How does an antibody grip a surface that is greasy in one place and polar in the next? Our target is a HEPN domain-containing protein from Curtobacterium. The site is mostly helical, with small and hydrophobic side chains beside a charged chain end, so a binder must both fill shallow spaces and satisfy polar groups.

Target sequence: MYVESTSHADWKAAGANAVLGGIAASDAICGALLGHHHLGEDHAAARRLLDQACAPDTRPGQHFKRLTDEKTHFQYSSSRVTQEKTRTLVTALERLVSTLHDRI

Starting antibody Fv: VH: EVKLVESGGGLVKPGGSLKLSCTASGISLSQYRFSWVRQIPEKRLEWVASIAANSNIHYPDSVKGRFTISRDNVRNILYLQMSSLRSEDTALYYCARLRTEGYWGQGTLVTVSS VL: DIVMTQAAFSNPVTLGTSASISCRSTKSLVKYYGIIFLYWYLQKPGQSPQLLIYQASKRASGVPDRFSSSGSGTDFTLRISRVEAEDVGVYYCAQTATTPITFGGGTKLEIK

The predicted pose of the binder on its target:
């Protein structure tokens, strides 16, 4: 797993992929449970839809927020990231995929 | 506390029908994927039906066309309607949530015998 | 269908020592983003199965950290450090990567 590497470039790649995966997982959950998903770049709106899909459970939305709050930082080429922050994002992705798999 | 309680098992002749129930408390059946899994005593576990939160339903080939899973979200009861029963369907039948939080009932015994 | 294979018995173990239980799948259980859809259940004598490990390495709520699991997509190992008398039972691996969901035949853990 790239997150367990000692390479900063591997950490950025793992975190960036986790963010994209989390958005895809959220869209899949919303599509399956609500018949549609949020279109566009407004992550707060996307989170509200995910919260609606999983209500009353707000933990999936919390994991989504952890991922999307870091999107720009992990994707910007000059940014520095840590292994610890990257691991947090990979864990949030795993939780969202677990939600998809546990419901759908 | 989550509790799953199966009922409706019994003795039935080959070709017969039986409807199993699973009453859930402490958890909403509408929010998660739930399954029926059967076990020949002290032997293999076999998944036989599941229903997802969006009501998508899946069966293995061994029971497809003979078993029907359904649920009543108001009463919070999961059902398994079994028909055209065979001796190889004899097993202890569990209702279960298998994945991140593994809840299993105590099982209800179905015996198919002449 | 993905076949899950386990030996029917582990070697009997002395209390306080480690045990390992193997499981093999006929196809990779790796899915999106490296997540592995392999599960471990324990059935204690006279009880229903209970979840120990989900997604190959994650302990279910309330499962002690002496239980761990690892795997490489088709070969998986459950390890129990410091085996206790309450660990006696049959251990099942299962996959949920592909329908139909399939279980291994179970491995009985015995204490010397």
């Amino acid at each position: 797993m790239y997150v367990e590497s000692t390479s900063h470039a591997d950490w950025k790649a793992a975190g960036a992929n986790a963010v994209l995966g989390g958005i895809a997982a959220s869209d899949a959950i919303c599509g399956a449970l609500l018949g549609h998903h949020h279109l566009g770049e407004d992550h707060a709106a996307a989170r509200r839809l995910l919260d609606q899909a999983c209500a009353p459970d707000t933990r999936p939305g919390q994991h989504f927020k952890r991922l999307t709050d870091e999107k720009t930082h992990f994707q910007y080429s000059s940014s520095r990231v840590t292994q610890e922050k990257t691991r947090t994002l990979v864990t949030a992705l795993e939780r969202l995929v677990s939600t998809l798999h546990d419901r759908i | 506390e989550v509790k799953l309680v199966e009922s409706g098992g019994g003795l039935v002749k080959p070709g017969g029908s039986l409807k199993l129930s699973c009453t859930a408390s402490g958890i909403s059946l509408s929010q998660y994927r739930f399954s029926w899994v059967r076990q020949i005593p002290e032997k293999r576990l076999e998944w036989v039906a599941s229903i997802a939160a969006n009501s998508n339903i899946h069966y293995p080939d061994s029971v497809k066309g003979r078993f029907t899973i359904s649920r009543d979200n108001v009463r919070n009861i999961l059902y398994l309607q079994m028909s055209s029963l065979r001796s190889e369907d004899t097993a202890l039948y569990y209702c279960a949530r298998l994945r991140t939080e593994g809840y299993w009932g105590q099982g209800t015994l179905v015996t198919v015998s002449s | 269908d993905i076949v899950m294979t386990q030996a029917a018995f582990s070697n009997p173990v002395t209390l306080g020592t480690s045990a390992s239980i193997s499981c093999r799948s006929t196809k990779s259980l790796v899915k999106y983003y490296g997540i592995i859809f392999l599960y471990w259940y324990l059935q204690k004598p006279g009880q229903s199965p209970q979840l120990l490990i989900y997604q190959a390495s994650k302990r279910a709520s309330g499962v002690p950290d002496r239980f761990s699991s690892s795997g490489s997509g088709t070969d998986f190992t459950l390890r129990i450090s410091r085996v206790e008398a309450e660990d006696v039972g049959v251990y099942y691996c299962a996959q949920t990567a592909t329908t139909p969901i399939t279980f291994g035949g179970g491995t009985k853990l015995e204490i010397k």

All structures and binding changes here are computed, not measured. Numbering runs sequentially along each chain. Binder residues are labelled heavy-chain or light-chain, and unlabelled residues belong to the target. Each variant is compared with the parent sequence, the best design up to that point.

## Variant 1: Light-chain CDR3

Light-chain T96S and P100R replace residues with no steady target contact. The swaps leave the antibody a stronger predicted binder, and both are kept.

Light-chain Ser96 grazes His101, while light-chain Arg100 makes no lasting contact. Heavy-chain Arg33 now packs against Ile104, and heavy-chain Asn54 hydrogen-bonds to the Ala32 backbone, although some Arg103 contacts go. The benefit may be indirect.

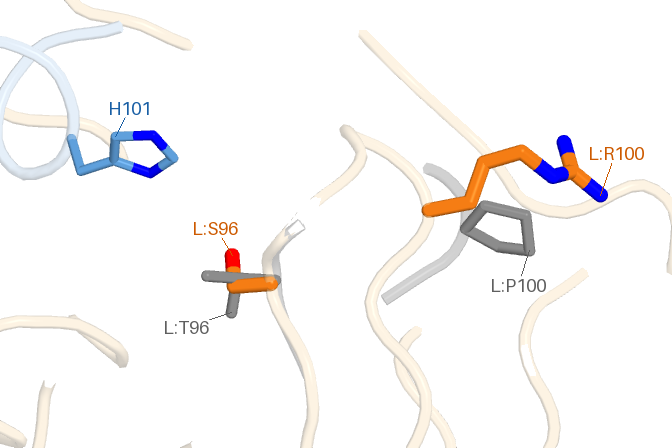
Light-chain T96S and P100R with His101, the old binder overlaid on the new pose; old side chains are gray, new ones orange and target residues blue. In every panel, a dashed line is a polar contact in that particular model; only those that persist from model to model count as bonds in the text.

## Variant 2: Around His101

Heavy-chain R99G removes an arginine that packs against and hydrogen-bonds to His101, while light-chain Y39S replaces a tyrosine without steady contact. This variant is predicted to bind better than the parent sequence, and both swaps carry forward.

Both small residues only brush His101. Heavy-chain Arg33 takes over the bond to its backbone, giving up one to Ile104. Less bulk may let neighboring residues settle better.

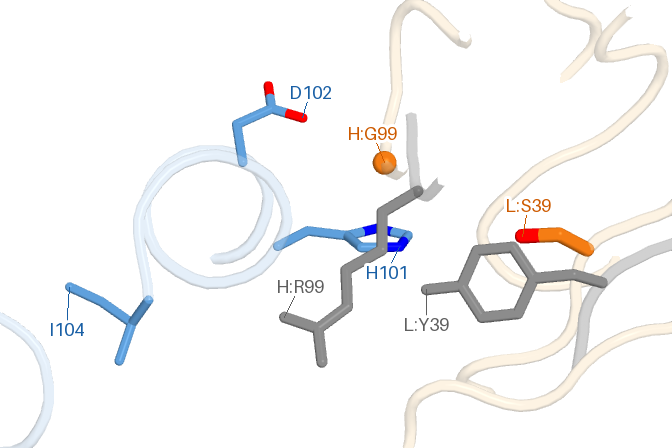
Heavy-chain R99G and light-chain Y39S with His101, Asp102 and Ile104.

## Variant 3: Aspartate and proline

Heavy-chain E101D shortens a glutamate that skims Asp102. Light-chain I35P replaces an isoleucine lying against Leu93, Glu94 and Val97. If we introduce both, we expect looser binding.

The aspartate has no steady contact, and the proline misses Leu93. Reduced hydrophobic coverage or a constrained loop could be responsible.

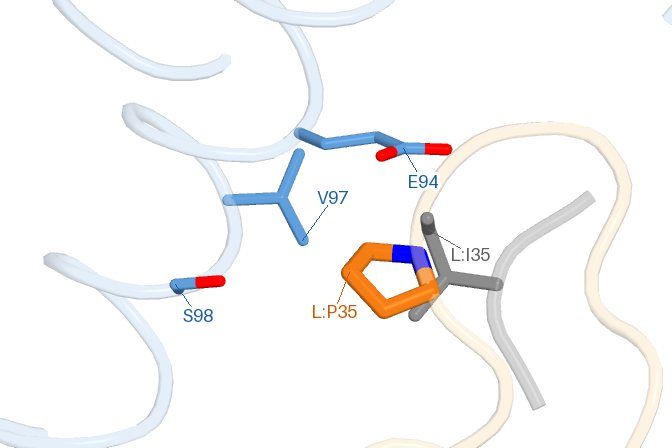
Light-chain I35P with Glu94, Val97 and Ser98, the old binder overlaid on the new pose.

## Variant 4: Two larger side chains

Heavy-chain N54R replaces the asparagine bonded to the Ala32 backbone. Light-chain Y33W replaces a tyrosine resting on Asn17, Leu20 and Gly21. Given these swaps, the model expects greatly diminished binding.

The arginine bonds to the Leu33 backbone instead. The tryptophan leaves Asn17 and Leu20 for Ala24, Ala25, Leu93 and Val97, and light-chain Tyr32 loses Ala24. The larger ring may compete with its neighbor, though either swap could be costly.

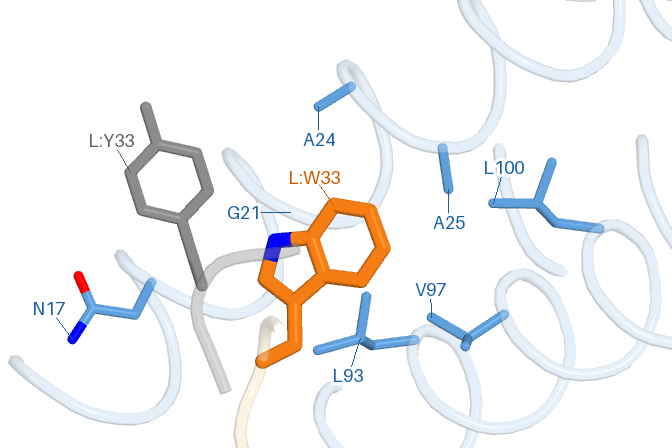
Light-chain Y33W with Asn17, Gly21, Ala24, Ala25, Leu93 and Val97.

## Variant 5: Light-chain CDR1 rings

Light-chain Y33M changes that same tyrosine, and light-chain F37S removes a ring covering Val97 and His101. With both, the binder is predicted to bind far less avidly.

The methionine trades Leu20 for Leu93, and the serine makes no steady contact. Uncovering hydrophobic Val97 is a plausible cost, but the swaps cannot be separated.

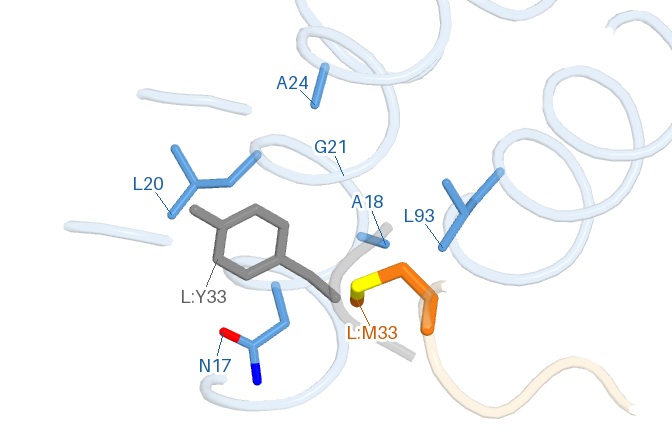
Light-chain Y33M with Asn17, Leu20, Gly21 and Leu93.

## Variant 6: Introducing charges

Heavy-chain A53E alters an alanine paired backbone to backbone with Arg103. Heavy-chain T100R replaces a threonine that hydrogen-bonds to Asp102 and packs along Ser98, His101 and Asp102. The swaps leave a much weaker predicted binder.

No reliable pose emerges. Each new charge seems to complement its target neighbor, but long side chains may not fit where the chains approach so closely.

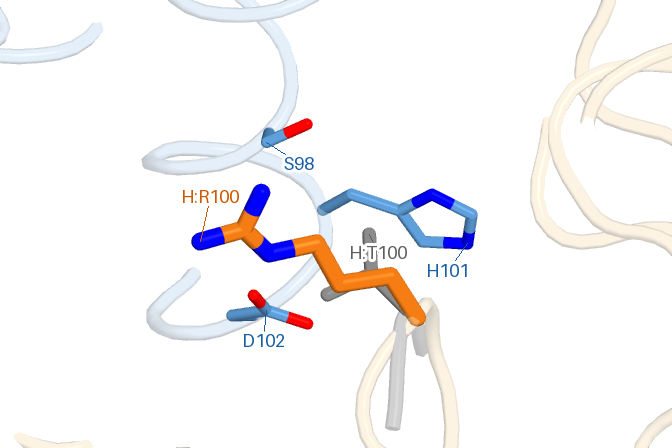
Heavy-chain T100R with Ser98, His101 and Asp102, the variant overlaid on the parent's pose.

## Variant 7: Arginine and isoleucine

Heavy-chain E101R reverses a charge at the fringe of Asp102, and light-chain Y33I replaces the tyrosine on Asn17, Leu20 and Gly21. This variant is predicted to bind about as well as the parent sequence, which we retain.

The arginine forms no salt bridge, and the isoleucine keeps the tyrosine's partners. Covering this patch apparently does not require a ring.

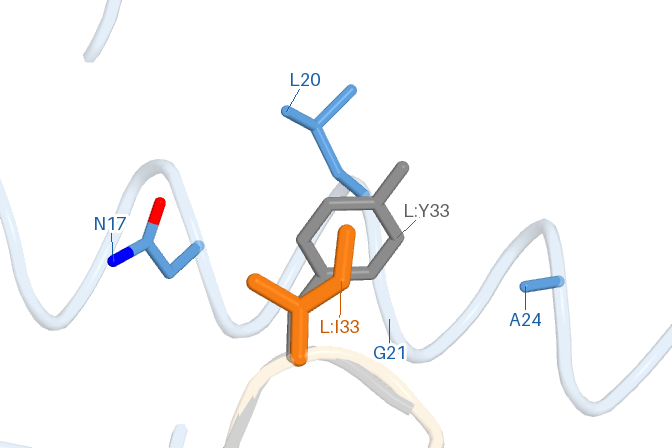
Light-chain Y33I with Asn17, Leu20, Gly21 and Ala24.

## Variant 8: Glutamine and leucine

Heavy-chain R33Q replaces the arginine that bonds to the His101 and Asp102 backbones and packs on Ile104. Light-chain I35L changes the branching over Leu93, Glu94 and Val97. If we introduce these, we expect far looser binding.

The leucine keeps those partners, but the glutamine reaches only Asp102. The backbone bond from heavy-chain Ala53 slips from Arg103 to Asp102. Losing the arginine's reach is the likelier cause.

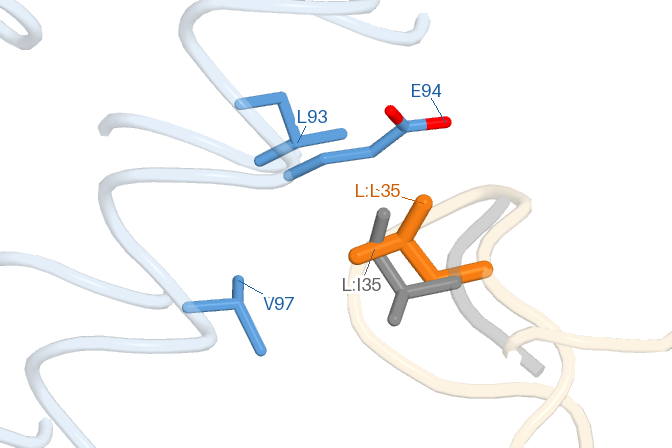
Light-chain I35L with Leu93, Glu94 and Val97.

## Variant 9: Two reversions

Heavy-chain G99R and light-chain S96T restore starting residues. In the parent sequence, the glycine grazes His101 and Asp102, and the serine hydrogen-bonds to His101. Given both reversions, the model expects diminished binding.

Both restored residues bond to His101, but heavy-chain Arg33 loses its bond there and its Ile104 packing. The two arginines may compete, so an added hydrogen bond need not be a net gain.

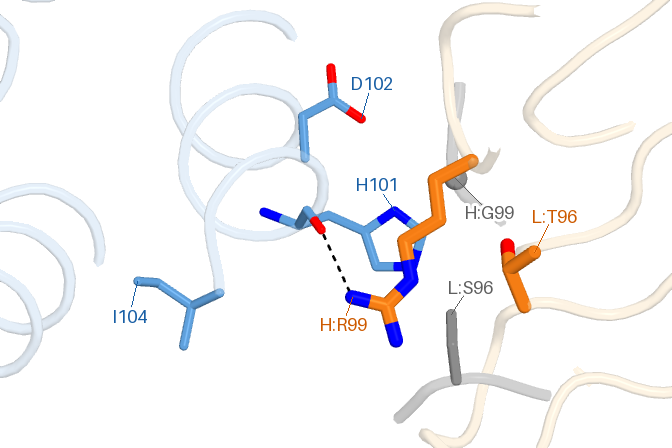
Heavy-chain G99R and light-chain S96T with His101, Asp102 and Ile104.

## Variant 10: Alanine and asparagine

Heavy-chain T100A trims the threonine against Ser98, His101 and Asp102. Light-chain Y54N replaces a framework tyrosine that skims Ser98 and His101. With these swaps, the binder is expected to bind much as before, and neither is kept.

The asparagine has no steady contact, while the alanine preserves the backbone bond to Asp102. That bond may matter more than the threonine's hydroxyl.

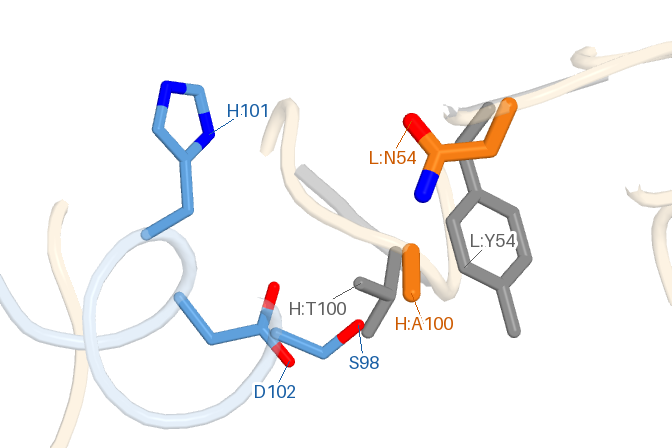
Heavy-chain T100A and light-chain Y54N with Ser98, His101 and Asp102.

## Variant 11: The His101 periphery

Heavy-chain L98M and light-chain S39R replace residues that only brush His101. The swaps leave an about equally good predicted binder, so the parent sequence stands.

Neither new residue holds a target contact. Light-chain Gln55 gains a bond to His101 as light-chain Ser96 loses one, perhaps balancing out.

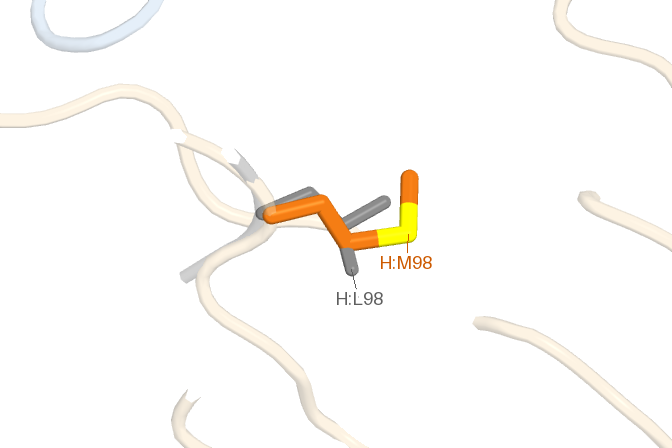
Heavy-chain L98M, with no target residue close enough to draw.

## Variant 12: Both CDR1 loops

Heavy-chain F34M changes a residue without steady contact. Light-chain Y32F removes the hydroxyl from a ring lying on Ala24, Ala25, Val97 and Leu100. The variant is predicted to match the parent sequence and is not adopted.

The methionine stays off the target, and the phenylalanine keeps the same partners. This nonpolar patch probably needs the ring more than the hydroxyl.

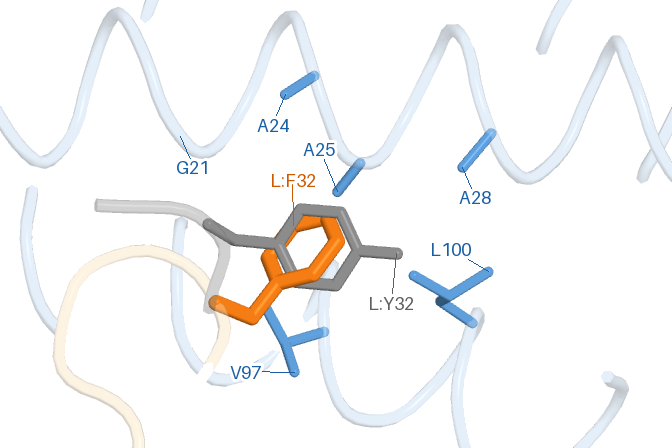
Light-chain Y32F with Ala24, Ala25, Val97 and Leu100.

## Variant 13: Aspartate and isoleucine

Heavy-chain R33D reverses the charge spanning His101, Asp102 and Ile104. Heavy-chain N54I removes the amide beside Ala32. If we introduce both, we expect far looser binding.

The model finds no convincing pose. Aspartate may repel Asp102, and neither new side chain can donate a hydrogen bond to a backbone carbonyl.

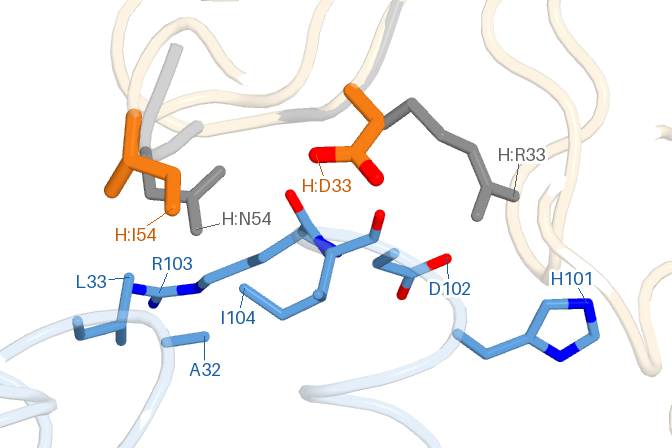
Heavy-chain R33D and N54I with Ala32, His101, Asp102 and Ile104, the variant overlaid on the parent's pose.

## Variant 14: Heavy-chain CDR1

Heavy-chain Q31L replaces a glutamine grazing Arg103, and heavy-chain Y32H a tyrosine packed against Asp102. Given these swaps, the model expects essentially unaltered binding, and the parent sequence stays.

Both new residues touch the target only lightly, suggesting that this edge contributes little.

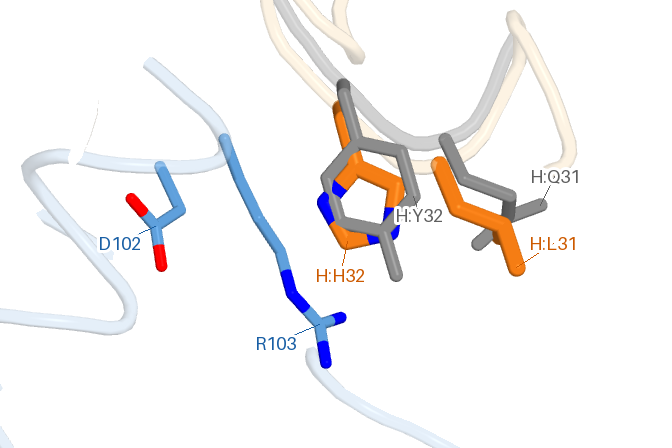
Heavy-chain Q31L and Y32H with Asp102 and Arg103.

## Variant 15: Glycine and leucine

Heavy-chain A53G removes the methyl against Arg103, and heavy-chain T100L enlarges the residue bonded to Asp102. With both, the binder is predicted to bind far less avidly.

The glycine's backbone bond shifts to Asp102, while the leucine loses Asp102 and merely brushes Ser98. Since alanine is tolerated in the threonine's place, leucine may be too bulky, though the flexible glycine could also contribute.

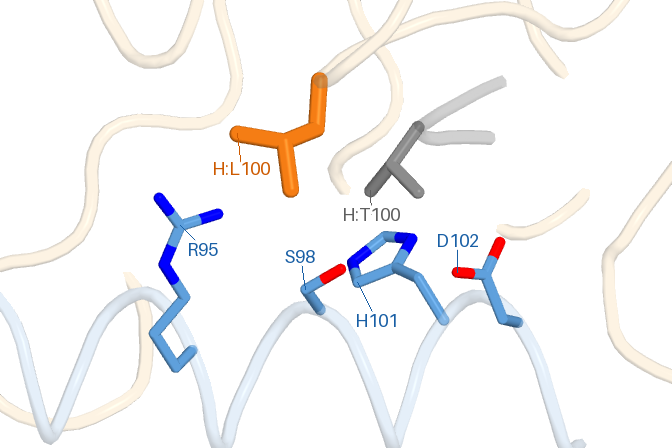
Heavy-chain T100L with Ser98, His101 and Asp102.

## Variant 16: Glutamine and threonine

Heavy-chain A52Q lengthens a residue packed against Ile104, and light-chain I101T changes one without steady contact. The swaps leave a stronger predicted binder, and both are kept.

The glutamine still packs against Ile104, and the threonine stays off the target. Heavy-chain Arg33 regains its bond to the Ile104 backbone, which may explain the gain, though neither swap can be credited alone.

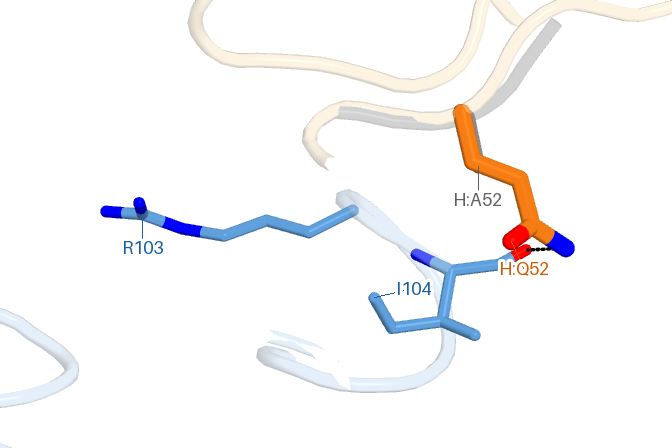
Heavy-chain A52Q with Arg103 and Ile104.

## What the target wants

Variant 16 is the best design, predicted to bind far better than the start. It carries heavy-chain A52Q and R99G and light-chain Y39S, T96S, P100R and I101T.

Final sequence: VH: EVKLVESGGGLVKPGGSLKLSCTASGISLSQYRFSWVRQIPEKRLEWVASIQANSNIHYPDSVKGRFTISRDNVRNILYLQMSSLRSEDTALYYCARLGTEGYWGQGTLVTVSS VL: DIVMTQAAFSNPVTLGTSASISCRSTKSLVKYYGIIFLSWYLQKPGQSPQLLIYQASKRASGVPDRFSSSGSGTDFTLRISRVEAEDVGVYYCAQSATTRTTFGGGTKLEIK

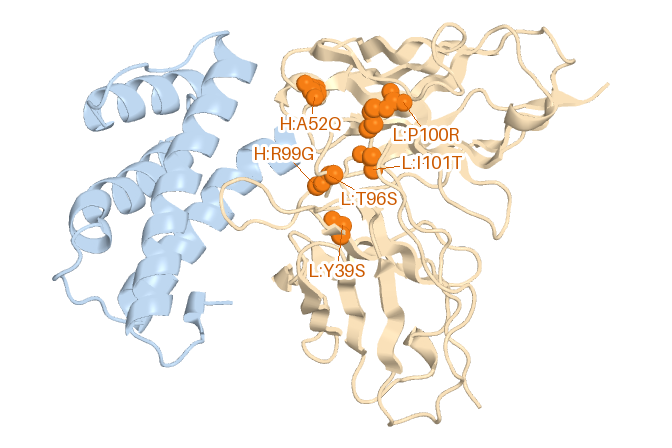
The final complex, with the target pale blue, the binder pale orange and changed side chains as orange spheres.

Along the target's chain end, from His101 to Ile104, the predictions favor backbone hydrogen bonding. Heavy-chain Arg33 supplies a long donor, heavy-chain Ala53 pairs with Arg103, and heavy-chain Asn54 reaches nearby Ala32. Glycine at heavy-chain 99, threonine or alanine at heavy-chain 100, and light-chain Ser96 keep this region uncrowded. Salt bridges join heavy-chain Arg97 to Asp102 and light-chain Lys58 to Glu94, although neither position is varied.

On the helices, the predictions favor hydrophobic cover from the light chain: an aromatic ring at 32, tyrosine or isoleucine at 33, isoleucine at 35 and phenylalanine at 37. Because the swaps come in pairs, the cautions are inferences: avoid shortening heavy-chain Arg33 or reversing its charge, crowding heavy-chain 53, 99 or 100, and stripping the packing from Leu20 or Val97.